Engineer: The target is curli assembly protein CsgC from Plesiomonas.

Target sequence: MLALLLAGAVQSQIWFTRQQHDQTTDIVTHARSAQTCECSYSVSVNKTGPSGTSRTTQQQDVTLTAGQDQALSTLRFTLSPQDKVHISVKLYQGDTLLSEAQTQIPDTASKQH

Starting binder: MKLTVRVKLPDGSWEEATKELKDEEEAERYIEAAREIFRKYGYTIILRIDGERSRREITFEPN

A model of the two together, with the target as the first chain:
């Protein structure tokens, strides 16, 4: 019994949910950790468009409770059709990268391999 | 909460200013003001906002 539980070694996960409303897109970043951790995450947002580029980076301390789906951030974008956004989220415990995920707007750029 | 703003002038030099911010709402007002200046004049602008448990950096850069 103990060996099977330990063999299911615990992983951290990051994923995105998105919701589109007219020209507004909401992207919620979710995380789940199998172990409670005093972690931090970084969010990088790179927006490019006809008038130029904006780049945002944010780092935030977070306590993840074991087994809980937790919303880390909600990003809201009001974009023109020519704008492109790339979002990258990384979860850390200390200096150790636990998990990483990326997404983009528009979503039709499907080559993420 | 501390705001640091850096602006690259047309001659290539940088100007920098700092201000203590009261709350997140004030930070958002400064970010929007910087976005409007960027839209209007096209200067490179970097904003850094340091909080107790978070750090943000926003860069506007022309094409």
């Amino acid at each position: 019994m103990l060996a099977l539980l330990l063999a299911g070694a615990v992983q951290s996960q990051i994923w995105f949910t998105r919701q589109q409303h007219d020209q507004t897109t909401d992207i919620v970043t979710h995380a789940r950790s199998a172990q409670t951790c005093e972690c931090s995450y970084s969010v990088s947002v790179n927006k490019t468009g006809p008038s130029g580029t904006s780049r945002t980076t944010q780092q935030q301390d977070v306590t993840l409770t074991a087994g809980q789906d937790q919303a880390l951030s909600t990003l809201r974008f009001t974009l023109s059709p020519q704008d492109k956004v790339h979002i990258s989220v990384k979860l850390y415990q200390g200096d150790t990268l636990l998990s990483e995920a990326q997404t983009q707007i528009p979503d039709t750029a499907s080559k993420q391999h | 909460m501390k705001l640091t703003v850096r602006v690259k002038l047309p001659d290539g030099s940088w100007e920098e200013a700092t201000k203590e911010l009261k709350d997140e709402e004030e930070a958002e007002r400064y970010i929007e003001a910087a976005r409007e200046i960027f839209r209007k004049y096209g200067y490179t602008i970097i904003l850094r906002i340091d909080g107790e448990r978070s750090r943000r950096e926003i860069t506007f850069e022309p094409n």

Analyst: All structures and changes in binding here are predictions, not measurements.

Engineer: What happens with the binder replacements F to L at position 38 and R to P at 55?

Analyst: The variant is predicted to bind worse, with no reliable placement. Binder F38, on the helix, only grazes the target, but binder R55, on strand 4, pairs backbones with target Q59. Proline lacks an amide hydrogen and may disrupt that pairing, though neither replacement is isolated.

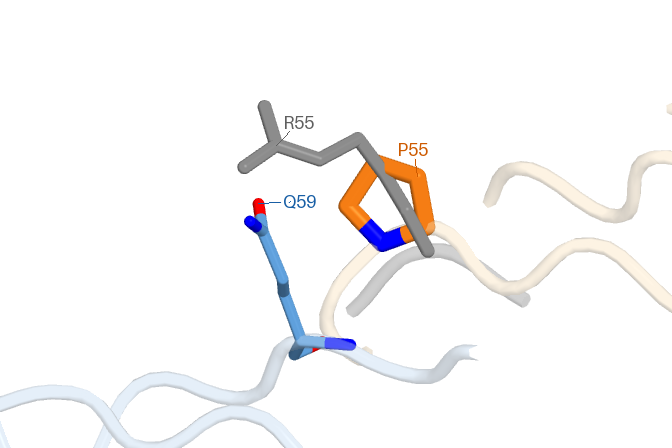
R to P at binder position 55, overlaid on the earlier pose near target Q59, with the old side chain gray, the new orange and the target blue. In every panel, a dashed line is a polar contact in that particular model; the text goes by what most predictions agree on, which may be fewer bonds.

Engineer: And F to D at position 38 with R to K at 53?

Analyst: That is computed to be unfavorable. In the starting design, binder loop residue R53 pairs backbones with target D61. Lysine preserves its charge, while aspartate makes an aromatic site acidic, but the variant's uncertain pose leaves the cause open.

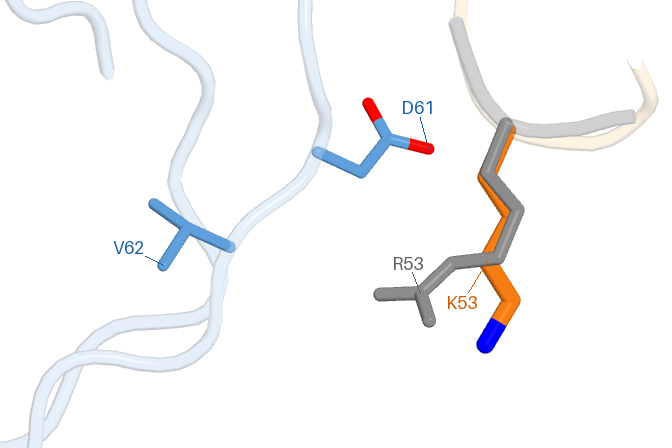
R to K at binder position 53, near target D61 and V62.

Engineer: What about R to E at position 39 and R to K at 56?

Analyst: This design is predicted to bind better and becomes the current lead. Binder K56 rests against target Q58, as the arginine does, and position 39 has no stable contact either way. Binder F38 gains packing against target S51, but the replaced residues' own contacts don't explain the improvement.

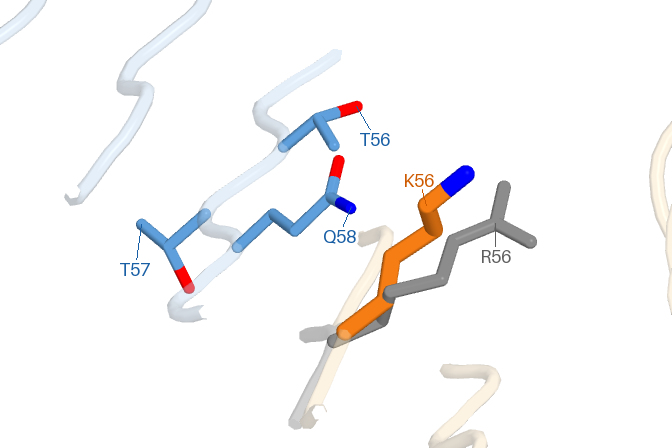
R to K at binder position 56, near target T56, T57 and Q58.

Engineer: On that lead, how do K to V at position 56 and I to E at 58 fare?

Analyst: They are computed to be unfavorable. Binder V56 still meets target Q58, while position 58 trades packing against target T56 for a hydrogen bond to target S54. That bond may not repay the lost nonpolar contact.

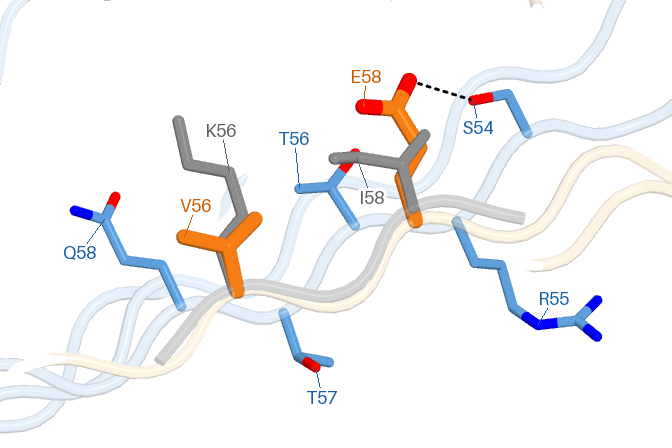
K to V at binder position 56 and I to E at 58, along target S54 to Q58.

Engineer: Next, E to N at position 57 and E to L at 61?

Analyst: Predicted binding is far worse, with no dependable pose. The lead's E57 and E61 pair backbones with target T57 and T53. Leucine cannot keep the salt bridge from binder E61 to target R55, which may contribute.

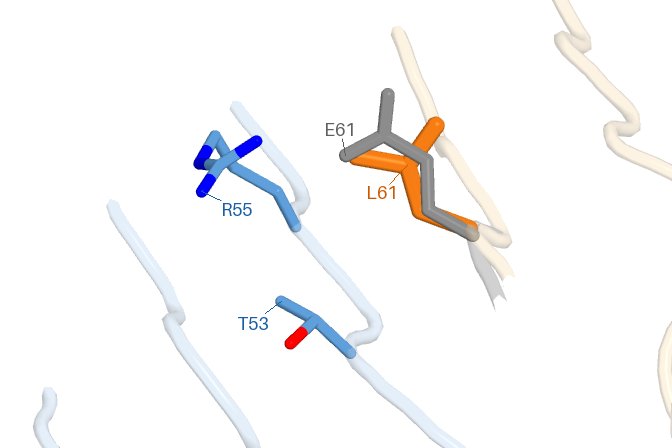
E to L at binder position 61, overlaid on the earlier pose near target T53 and R55.

Engineer: What of F to R at position 60 and P to N at 62?

Analyst: The pair is computed to be strongly unfavorable. The lead's F60 lies against target S54, and its P62 brushes target S51 and G52. The variant's contacts are uncertain, but losing aromatic packing and proline's rigidity could both matter.

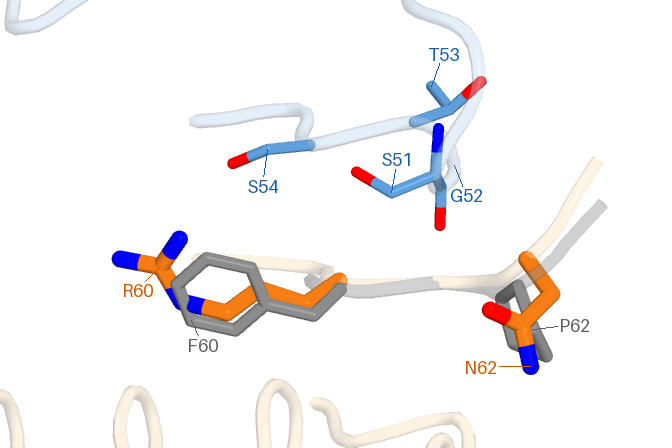
F to R at binder position 60 and P to N at 62, along target S51 to S54.

Engineer: Suppose we combine F to L at position 38, R to L at 53, R to M at 55 and E to R at 57?

Analyst: That is predicted to bind much worse, without a trustworthy placement. The lead's R53, R55 and E57 pair backbones with target D61, Q59 and T57. The new residues could form such bonds too, so altered charge, or losing binder F38 beside target S51, may be involved.

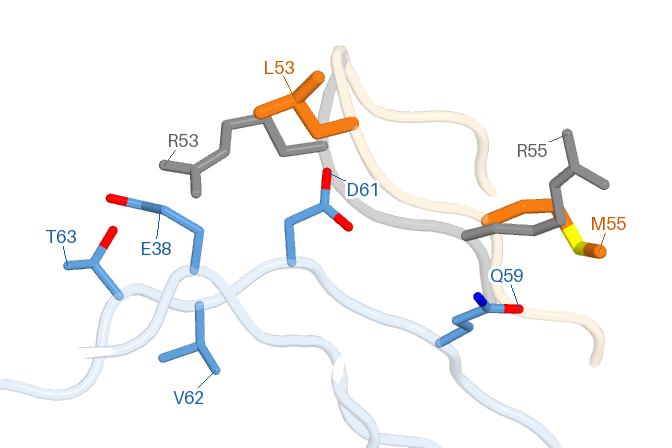
R to L at binder position 53 and R to M at 55, overlaid on the earlier pose near target Q59 and D61.

Engineer: And F to A at position 38, I to L at 58, P to N at 62 and N to Q at 63?

Analyst: These are computed to be very unfavorable, leaving the pose unresolved. The lead's N63 hydrogen-bonds to the backbone of target G49 and P50, and its F38 meets the same loop. Changing both might loosen that hold, although the other replacements could matter too.

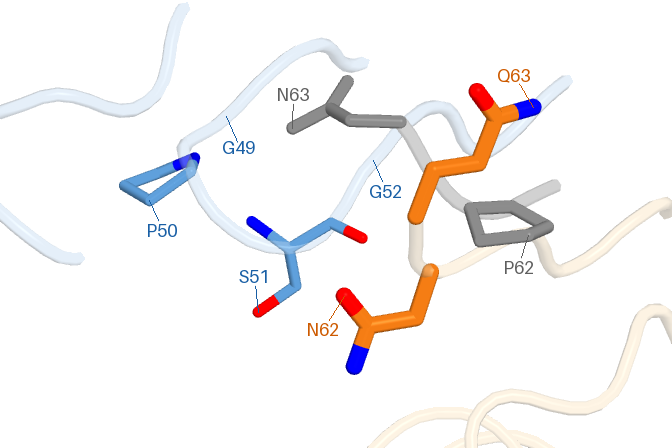
N to Q at binder position 63 and P to N at 62, overlaid on the earlier pose near target G49 to G52.

Engineer: How about F to S at position 38 with E to H at 57?

Analyst: Far worse binding is predicted, and no clear pose emerges. Serine lacks the ring that meets target S51, and histidine removes a negative charge opposite target T57. Either could be responsible.

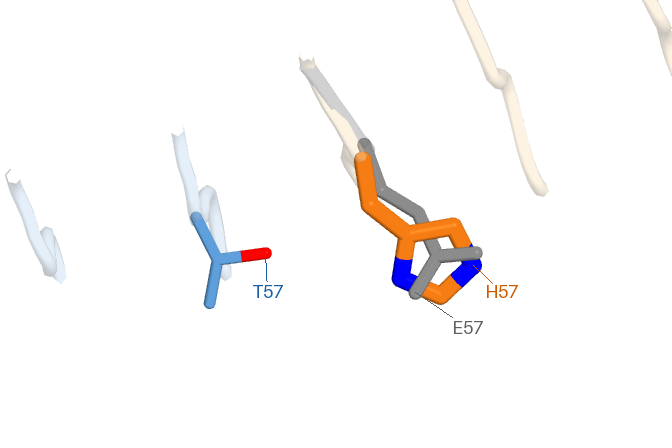
E to H at binder position 57, overlaid on the earlier pose near target T57.

Engineer: What follows from R to Q at position 55, T to A at 59, F to Q at 60 and P to T at 62?

Analyst: The trial is computed to be highly unfavorable, and the binder cannot be placed reliably. The lead's R55 and T59 pair backbones with target Q59 and R55. Alanine's lower strand preference, or losing the ring against target S54, may weaken the arrangement.

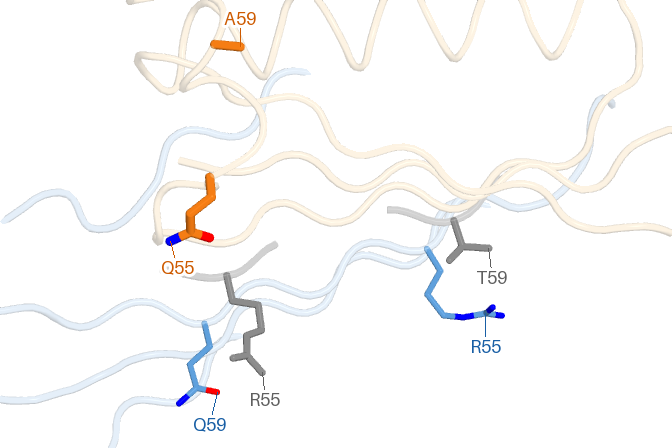
R to Q at binder position 55 and T to A at 59, overlaid on the earlier pose near target R55 and Q59.

Engineer: And E to R at position 57 with N to L at 63?

Analyst: It is predicted to bind far worse. Arginine reverses the charge opposite target T57, and leucine removes a polar side chain beside target G49 and P50. With the pose in doubt, both are only possible causes.

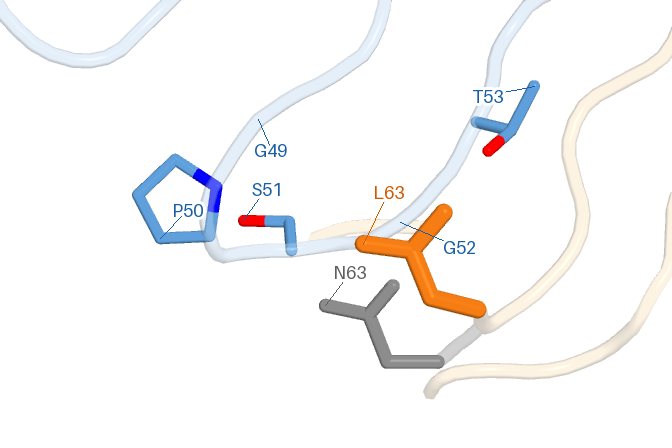
N to L at binder position 63, overlaid on the earlier pose near target G49 to T53.

Engineer: What do T to I at position 44 and I to V at 58 do?

Analyst: They are computed to be roughly neutral, so the current lead stays. Binder loop position 44 has no lasting contact either way, and V58 retains packing against target T56. Binder F38 gains contact with target G52 and binder N63 a hydrogen bond to target T53, without evident benefit.

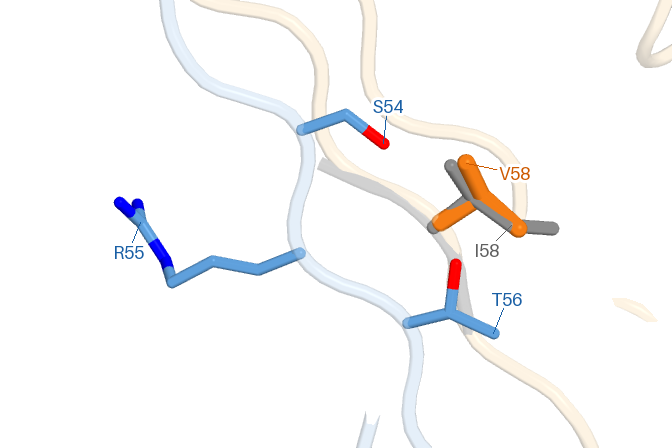
I to V at binder position 58, near target S54, R55 and T56.

Engineer: How do F to Y at position 60, E to T at 61, P to N at 62 and N to L at 63 fare?

Analyst: Together they are computed to be strongly unfavorable, with no settled pose. Threonine cannot keep the salt bridge to target R55, and leucine offers the target loop no polar side chain. The replacements facing target S54 and G52 may also contribute.

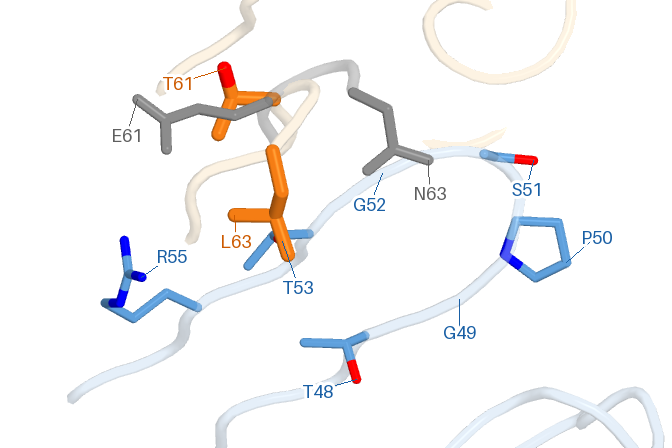
N to L at binder position 63 and E to T at 61, overlaid on the earlier pose near target T48 to T53 and R55.

Engineer: What about R to E at position 35 with I to V at 58?

Analyst: This is computed to be favorable, and both enter the current lead. On the binder's helix, R35 has no steady partner, whereas E35 forms a salt bridge with target K47. Binder V58 still meets target T56, and binder F38 gains packing against target G52. Since the neutral trial also contains V58, the salt bridge is the likelier explanation.

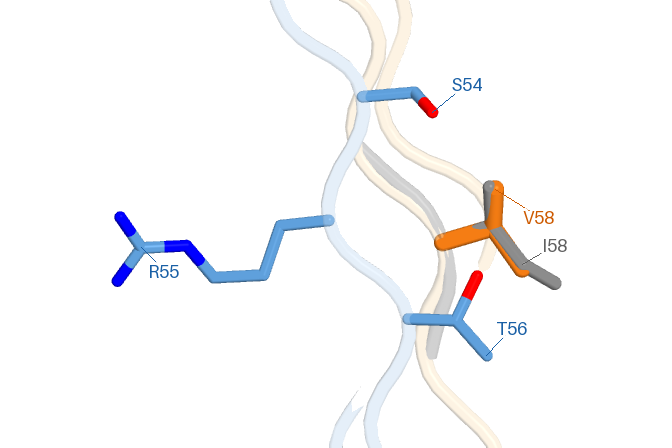
I to V at binder position 58, beside target S54, R55 and T56.

Engineer: And T to L at position 59 with P to Q at 62?

Analyst: That variant is predicted to bind worse. Binder L59 keeps the backbone pairing with target R55 and adds packing, Q62 skims the target loop as proline does, and binder N63 gains contacts with target G52 and T53. These contacts don't explain the decline.

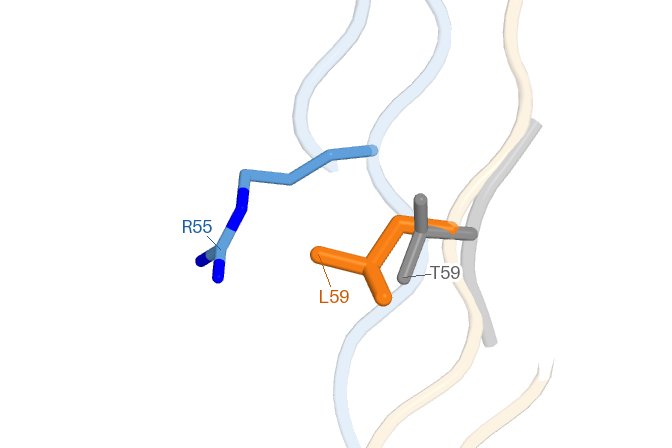
T to L at binder position 59, near target R55.

Engineer: What comes of E to R at position 36, E to L at 39, S to G at 54 and T to I at 59?

Analyst: Better binding is predicted, so all four join the current lead. Binder helix positions 36 and 39 still make little or no contact, G54 gives up close packing against target Q60, and I59 keeps pairing with target R55. Binder R53 trades a salt bridge with target D61 for a backbone hydrogen bond to target Q60, binder R55 gains packing against target Q59, and binder F38 loses it at target S51. Isoleucine's strand preference or glycine's flexibility may help, but no replacement is isolated.

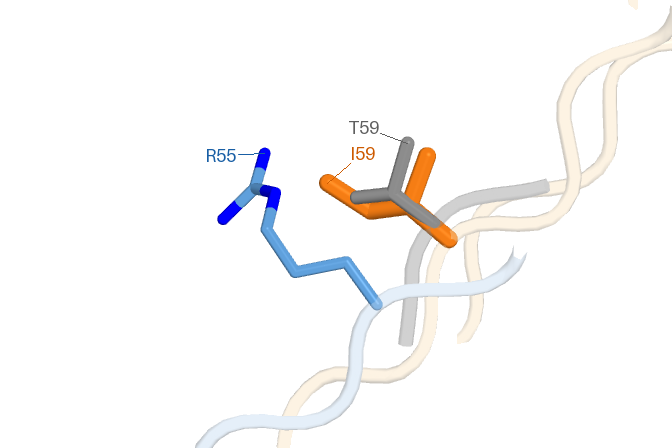
T to I at binder position 59, near target R55.

Engineer: And R to T at position 53, G to L at 54, V to H at 58 and I to W at 59?

Analyst: They are computed to be highly unfavorable, leaving the placement uncertain. Threonine may lose arginine's packing against target D61, while the larger residues could crowd target Q60, T56 and R55.

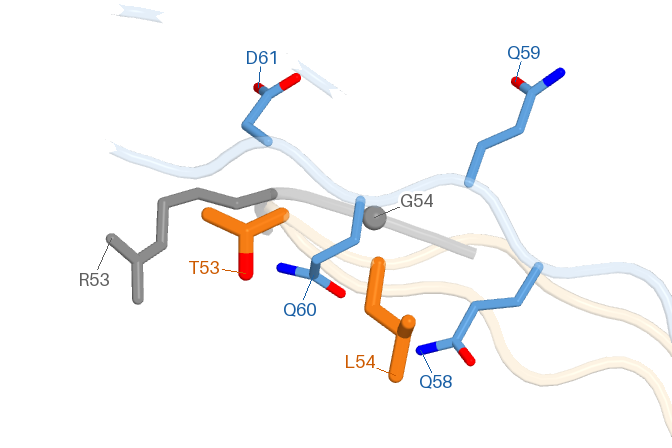
R to T at binder position 53 and G to L at 54, overlaid on the earlier pose near target Q58 to D61.

Engineer: Which design is best overall?

Analyst: The current lead, carrying E35, R36, L39, G54, K56, V58 and I59, is predicted to bind far better than the start, with a confidently modelled interface.

Final binder: MKLTVRVKLPDGSWEEATKELKDEEEAERYIEAAERIFLKYGYTIILRIDGERGRKEVIFEPN

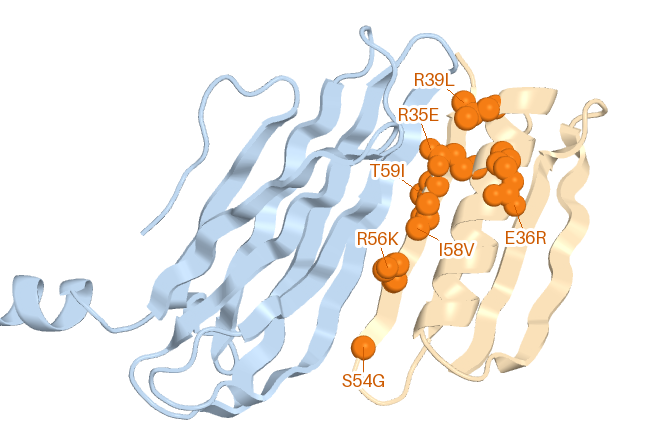
The final complex, with the target pale blue, the binder pale orange and side chains differing from the start as orange spheres.

Engineer: What does this target want from a binder?

Analyst: The predictions favor backbone pairing from binder positions 53, 55, 57, 59 and 61 to target D61, Q59, T57, R55 and T53. On the binder, they favor keeping arginines at 53 and 55, glutamates at 57 and 61, lysine at 56, and beta-branched residues at 58 and 59, with 58 nonpolar. Binder F38 and F60 supply aromatic packing, N63 bonds to the target loop, and an acid at 35 reaches target K47. Variants that put proline mid-strand, make 58 polar, or replace F38, E57, F60, E61, P62 or N63 are predicted to bind worse, though each of these changes comes alongside others.